Sequence changes in a minibinder designed against an anti-sigma factor antagonist

The target is an anti-sigma factor antagonist from Actinomycetes.

Target sequence: MDSIDGLSPTVRDSKDVPGSGLTIAADRTGGLVVLTVRGSIDILTVPQLADAVREAMSGVPAALIIDITAVDFLSSAGMAALVTAHENIAPTSRFGVVADGPATARPMRLVGLDETITIYSTVDEAAVEFAEERDDPYSA

Starting minibinder sequence: SSEKEEKERRAAAVKQLLKELIVHAKETGEREKYVNRAIAIAKHFGKDDPELYEELIKTIEENIKAILDN

All structures and all effects of sequence changes described here are computed predictions, not measurements.

Trial 1 makes E20Q in the starting design. Binder E20, on helix 1, lies against target F73 and S76 and hydrogen-bonds to both the backbone and the side chain of S76. The change is evaluated for its effect on binding, and the predicted call is strongly unfavorable. The variant cannot be placed reliably on the target. Glutamine keeps the size of glutamate but not its charge, which suggests that the bonds to S76 depend on a carboxylate. The starting design remains the running best.

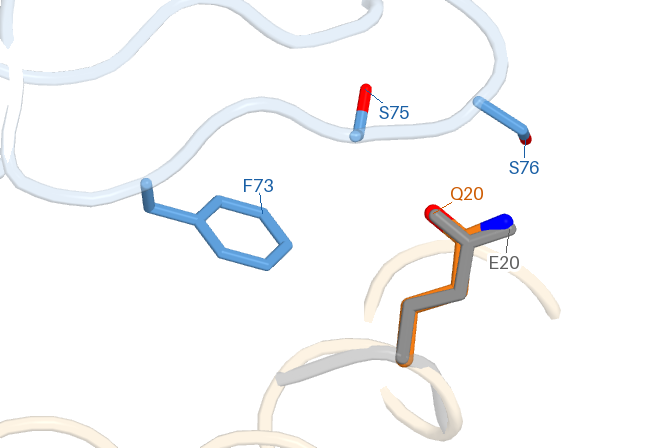
E20Q is laid onto the earlier pose near target F73, S75 and S76, with the old side chain gray, the new one orange and target residues blue. In every panel, a dashed line is a polar contact in that particular model; the text follows the consensus of the predictions, so the two can differ.

Trial 2 makes H24S+Y53L. Binder H24, on helix 1, hydrogen-bonds to the backbone of target D72 and touches F73 and A103, while binder Y53, on helix 3, has no stable target contact. The predicted effect on binding is severely detrimental, and no dependable pose emerges. Serine is probably too short to replace the histidine ring, although Y53L may also contribute.

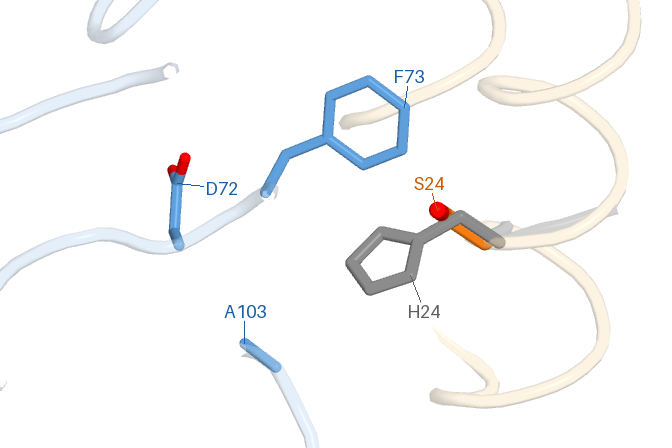
H24S is laid onto the earlier pose beside target D72, F73 and A103.

In trial 3 the binder is changed by L17K+A40F. Its L17, on helix 1, rests against target D42, I43, L44 and F73, and its A40, on helix 2, against target V17. What follows for predicted binding is a large impairment, with no well-defined complex. A long, positive side chain may suit the partly hydrophobic site poorly, or phenylalanine may crowd the interface, and the two effects cannot be separated.

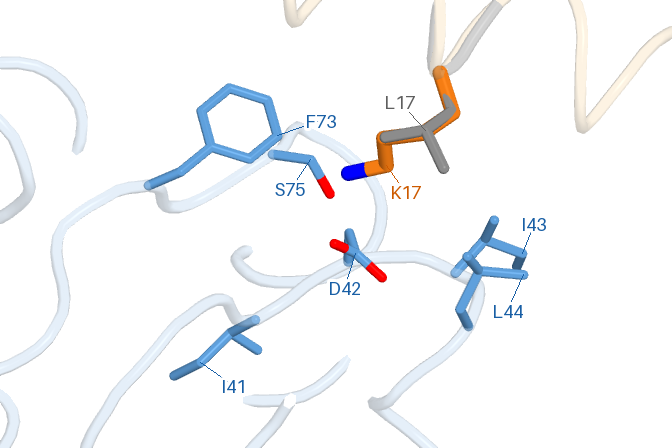
L17K is laid onto the earlier pose among target residues including D42, I43, L44 and F73.

Trial 4 makes E20R, replacing the glutamate that bonds to target S76. Given this change, the binder is expected to bind far worse. Its position on the target becomes uncertain. Arginine reverses the charge and its side chain donates hydrogen bonds instead of accepting them, so this result, like E20Q, points to a need for the carboxylate.

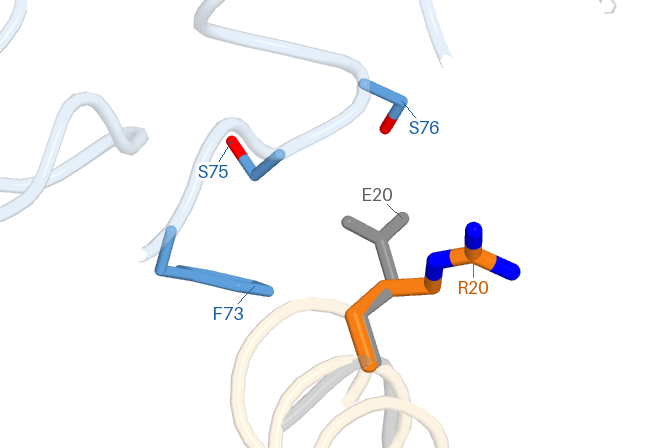
E20R is laid onto the earlier pose beside target F73, S75 and S76.

Trial 5 makes R10K+K15A, at two helix 1 positions that have no persistent contact with the target. The pair is evaluated for its effect on binding, and the predicted call is favorable. Neither new residue gains a stable contact, but the binder shifts and its H44 now meets target V17. The benefit may come from this repositioning and cannot be assigned to either change alone. Both are carried forward in the new running best.

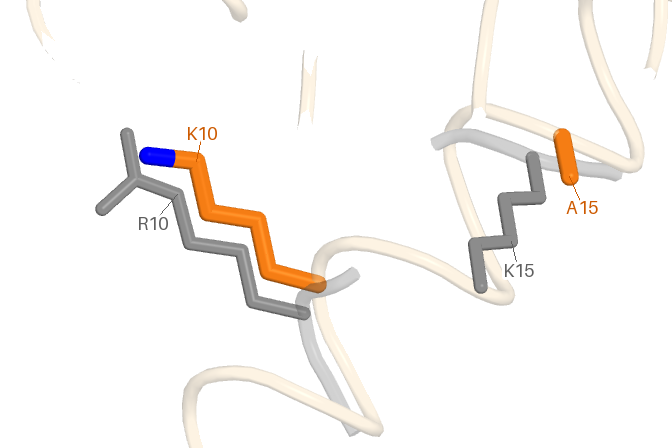
R10K+K15A is shown on the binder, with no target residue near enough to be drawn.

Trial 6 makes H24Y, replacing the histidine that bonds to the backbone of target D72 and lies against F73 and A103. The computed effect on binding is highly detrimental, and the variant has no reliable placement. Since neither a small polar residue nor a larger aromatic one has stood in for histidine, the site probably depends on the size and hydrogen-bonding geometry of the imidazole ring.

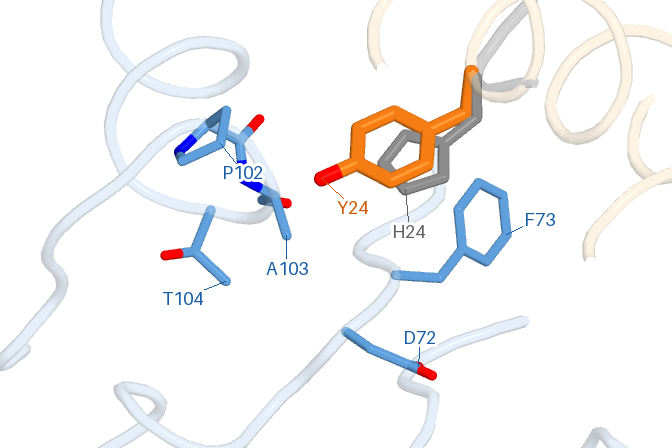
H24Y is laid onto the earlier pose near target D72, F73, P102, A103 and T104.

In trial 7 the binder is changed by L17A, which trims the leucine touching target D42, I43, L44 and F73. What follows for predicted binding is enhancement, and the variant becomes the running best. A17 touches only target I43, and the binder settles differently. Binder R37 leaves target G19 and forms a salt bridge with D42, binder I41 also reaches D42, and binder H44 meets target L44, while binder H24 loses target A103. Despite its many contacts, leucine may have held helix 2 away from a better fit.

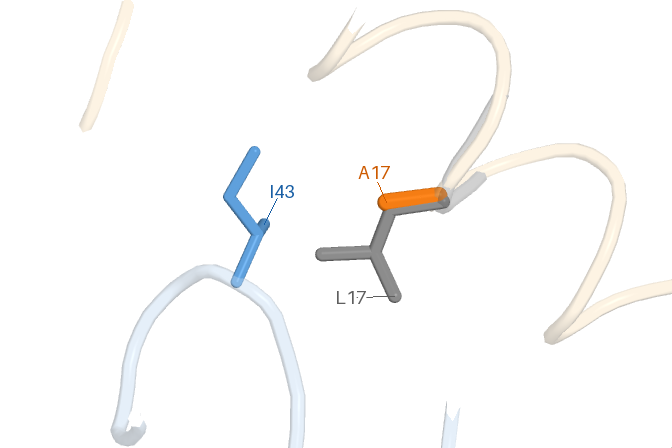
L17A is shown beside target I43, with the old binder laid onto the new pose.

Trial 8 makes R37N, removing the helix 2 arginine that now pairs with target D42. With this change the binder is predicted to bind much more weakly, and no trustworthy pose is found. Asparagine is short and neutral, so loss of the salt bridge is the likely cause.

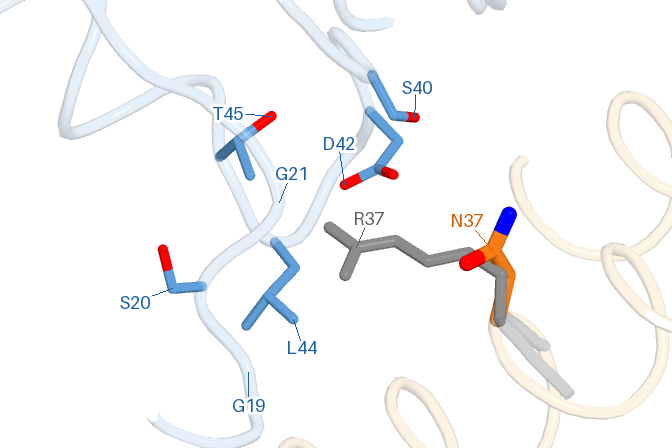
R37N is laid onto the earlier pose near target residues including G19, S20 and D42.

Trial 9 makes A40E on helix 2, where the alanine no longer has a consistent target contact. Evaluated for its effect on binding, the change receives a favorable prediction and joins the running best. The pose shifts, and E40 only grazes target V17, P18 and G19. Such light contacts do not explain the gain, which may be indirect.

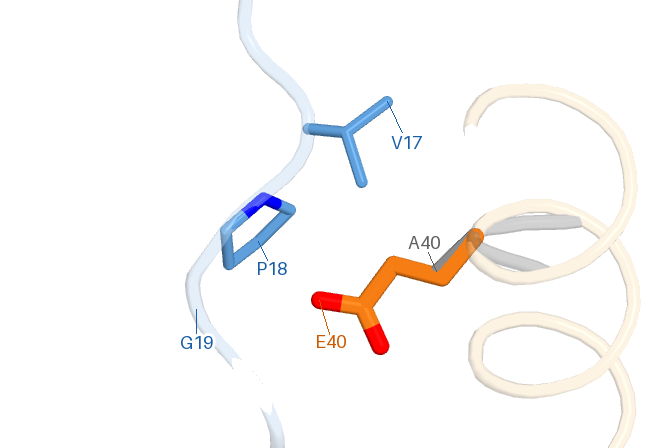
A40E is shown near target V17, P18 and G19, with the old binder laid onto the new pose.

Trial 10 makes R37L. In the running best, binder R37 hydrogen-bonds to the backbone of target S20 as well as pairing with D42. The modelled effect on binding is strongly detrimental, and the arrangement of the complex is left unresolved. A leucine side chain can make neither polar interaction, and hydrophobic bulk apparently does not compensate.

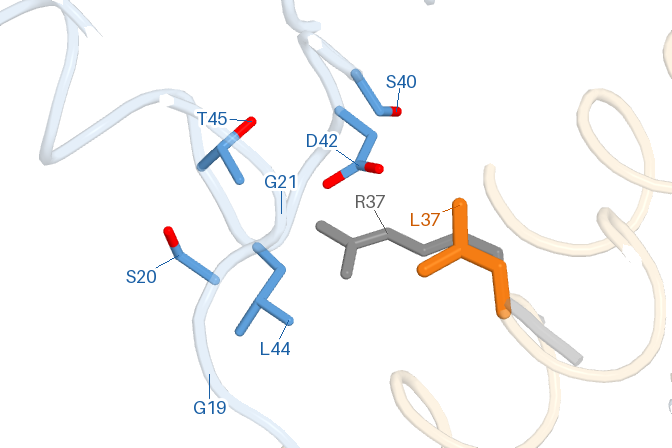
R37L is laid onto the earlier pose near target residues including S20, S40 and D42.

In trial 11 the binder is changed by N36K, at a helix 2 residue that only brushes target P9. What follows for predicted binding is impairment. K36 finds no lasting partner on the target, and the binder moves. An added positive charge near binder K33 and R37 might disturb their placement, but the contacts offer little explanation.

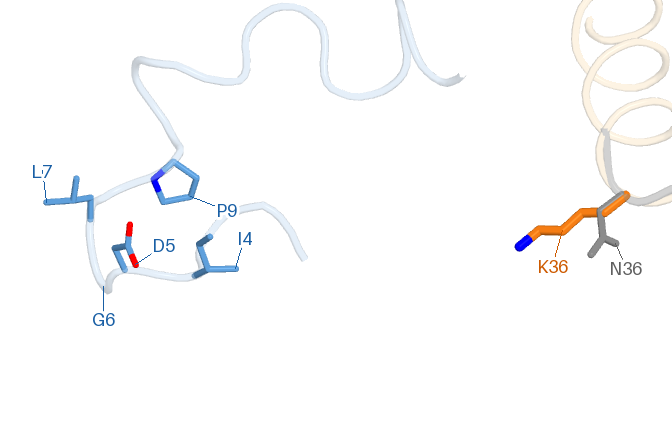
N36K is shown near target I4, D5, G6, L7 and P9.

Trial 12 makes R9E, reversing the charge of a helix 1 residue with no stable target contact. Given this change, the binder is expected to bind far worse. E9 also stays out of regular contact, although the pose shifts. The contacts do not account for the loss, and one possibility is that extra negative charge here suits an acidic target poorly.

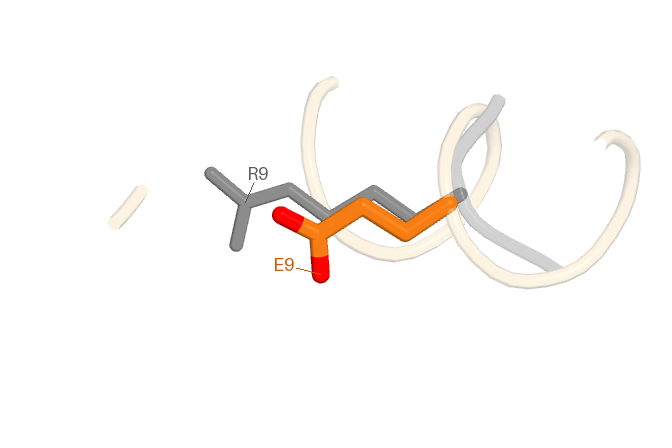
R9E is shown with the old binder laid onto the new pose and no target residue close enough to be drawn.

Trial 13 makes R37M+K43Y on helix 2. Binder R37 engages target S20 and D42, whereas binder K43 has no regular partner on the target. The pair is evaluated for its effect on binding, and the predicted call is strongly unfavorable, with no reliable pose. Methionine is long and flexible but lacks the charged, hydrogen-bonding tip of arginine. That reading agrees with the earlier replacements of R37, though a contribution from K43Y cannot be excluded.

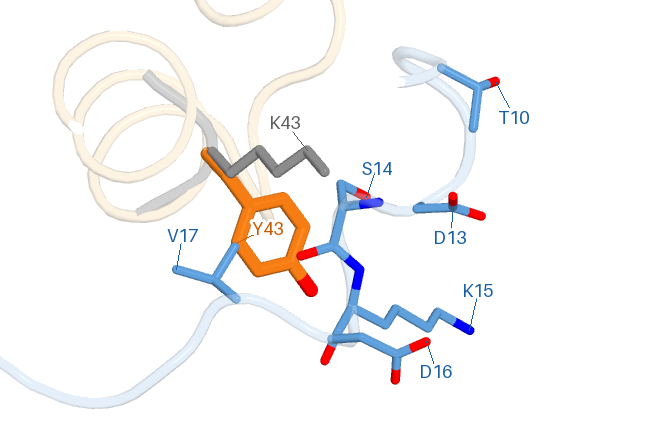
K43Y is laid onto the earlier pose near target T10 and residues D13 to V17.

Trial 14 makes R31Y, at a helix 2 position without sustained target contact. The predicted effect on binding is severely detrimental. Y31 gains no stable contact and the binder is displaced, so no direct interaction at this position explains the result.

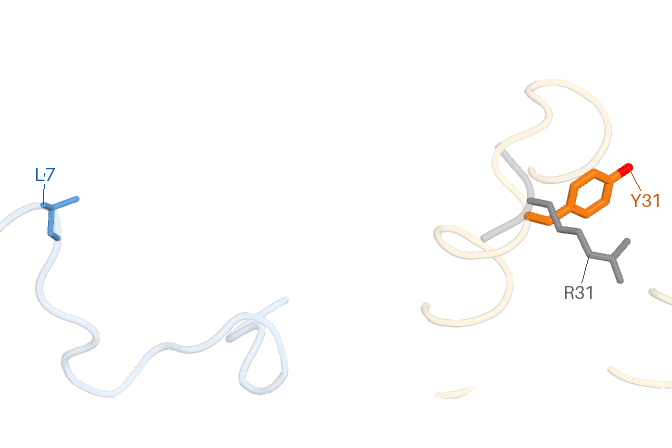
R31Y is shown with target L7.

In trial 15 the binder is changed by R31V, placing a small, branched side chain at the same noncontacting position. What follows for computed binding is a large impairment. The pose again moves, and V31 does not engage the target. Since two quite different replacements fare alike, the arginine may matter for its charge or for the binder's own structure.

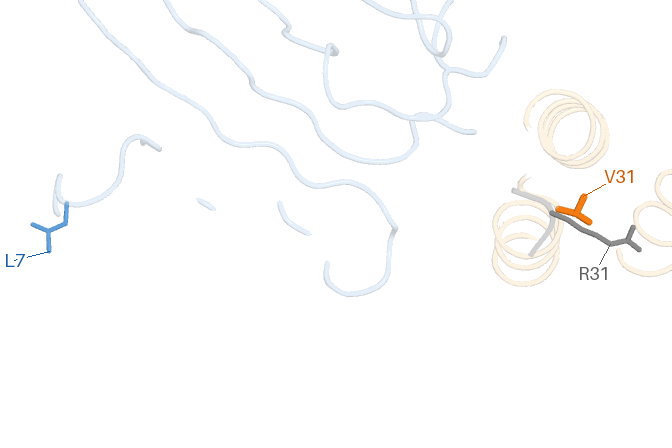
R31V is shown with target L7.

Trial 16 makes I41L. Binder I41, on helix 2, sits against target D42, I43 and L44. If the binder is given this change, it is predicted to bind much less well. L41 keeps target I43 and L44 but loses D42 as the pose shifts. The two side chains are isomers of similar hydrophobicity, so the branching of isoleucine probably fits this target loop better.

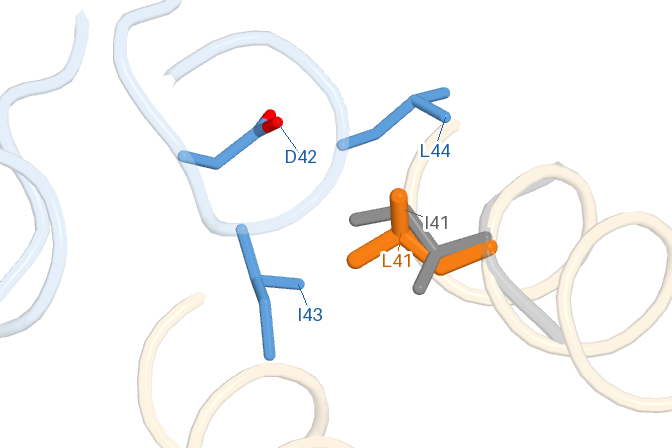
I41L is shown against target D42, I43 and L44.

Trial 17 makes A17D, at the helix 1 alanine that touches only target I43. The change is evaluated for its effect on binding, and the predicted call is favorable. D17 lies against target I43 and S75 and hydrogen-bonds to the S75 side chain and to the backbones of I43 and A77. In the adjusted pose, binder V14 gains contact with target I43, and binder E20 with target F73. Although the site first held a leucine, it offers backbone amides and a hydroxyl, and a short carboxylate appears well placed to accept their hydrogen bonds. This variant becomes the running best.

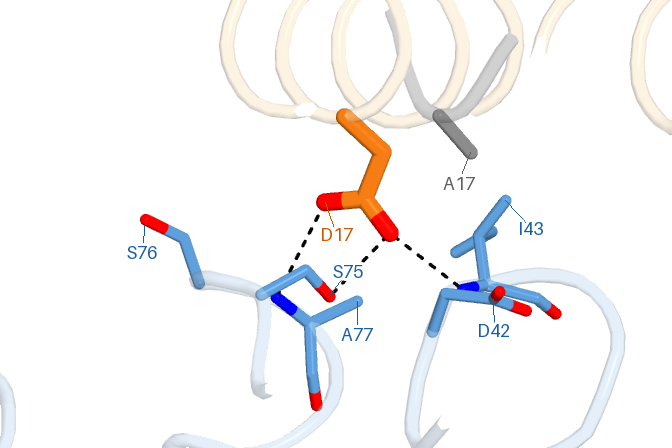
A17D is shown among target D42, I43, S75, S76 and A77.

Trial 18 makes D17S, replacing the aspartate bonded to target I43, S75 and A77. The modelled effect on binding is highly detrimental. S17 still touches target I43 but makes none of those hydrogen bonds. The pose shifts, binder V14 loses target I43, and binder E20 no longer nestles against target F73 and S76. Being small and polar thus seems insufficient, and the carboxylate is probably what links the two sides of this site.

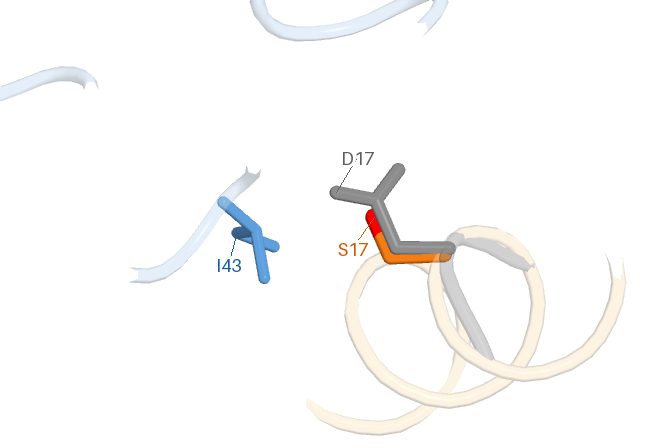
D17S is shown beside target I43, with the old binder laid onto the new pose.

In trial 19 the binder is again changed by R37N, now with D17 and E40 present. The arginine being replaced bonds to the backbone of target S20 and pairs with D42. What follows for predicted binding is impairment, and the running best is kept. In a shifted pose, N37 touches target S20 but retains neither polar interaction. The penalty is smaller than in trial 8, perhaps because the changes adopted since then help to hold the binder in place.

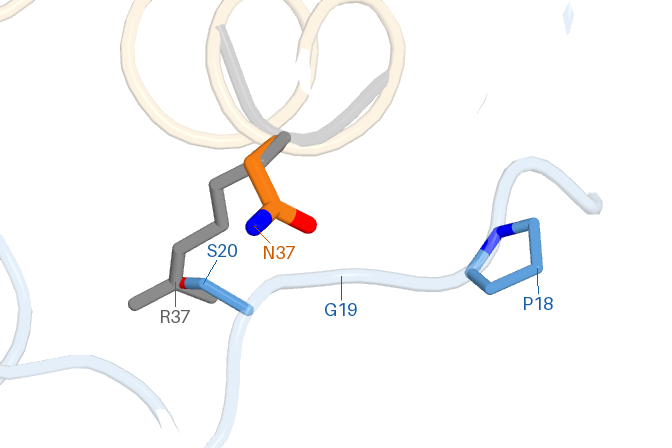
R37N is shown near target P18, G19 and S20, with the old binder laid onto the new pose.

The best design overall is that of trial 17, which differs from the start by R10K+K15A+L17D+A40E. It is predicted to bind far better than the starting design, and its interface is modelled with confidence.

Final minibinder sequence: SSEKEEKERKAAAVAQDLKELIVHAKETGEREKYVNRAIEIAKHFGKDDPELYEELIKTIEENIKAILDN

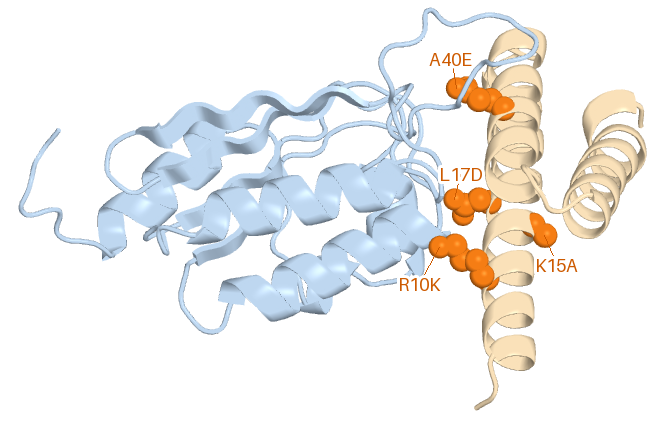
The whole final complex is shown with the target pale blue, the binder pale orange and the side chains that differ from the start as orange spheres.

For this target, the predictions favor a binder that presents two helices, with polar side chains bonding to exposed backbone around the hydrophobic target residues I43, L44 and F73. On helix 1 they favor aspartate at position 17 for target I43, S75 and A77, glutamate at 20 for target S76, and histidine at 24 for target D72 and F73. Binder K10 and V14 add packing against target I43, and binder L21 against target F73. On helix 2 they favor arginine at 37, which reaches both target D42 and the S20 backbone, and isoleucine at 41, which fits against target D42 to L44. Binder K33 and Y34 engage target D72, binder H44 meets target L44, and binder F45 covers target I43 and L44, although no trial varies these positions. R10K+K15A and A40E are also favored, for reasons the contacts leave unclear.

The predictions disfavor neutralizing or reversing the charge of binder E20, exchanging H24 for tyrosine, reducing D17 to serine, replacing R37 with a neutral residue, and even swapping I41 for leucine. They also disfavor R9E, R31Y, R31V and N36K, so a binder position with little or no target contact should not be assumed free to change.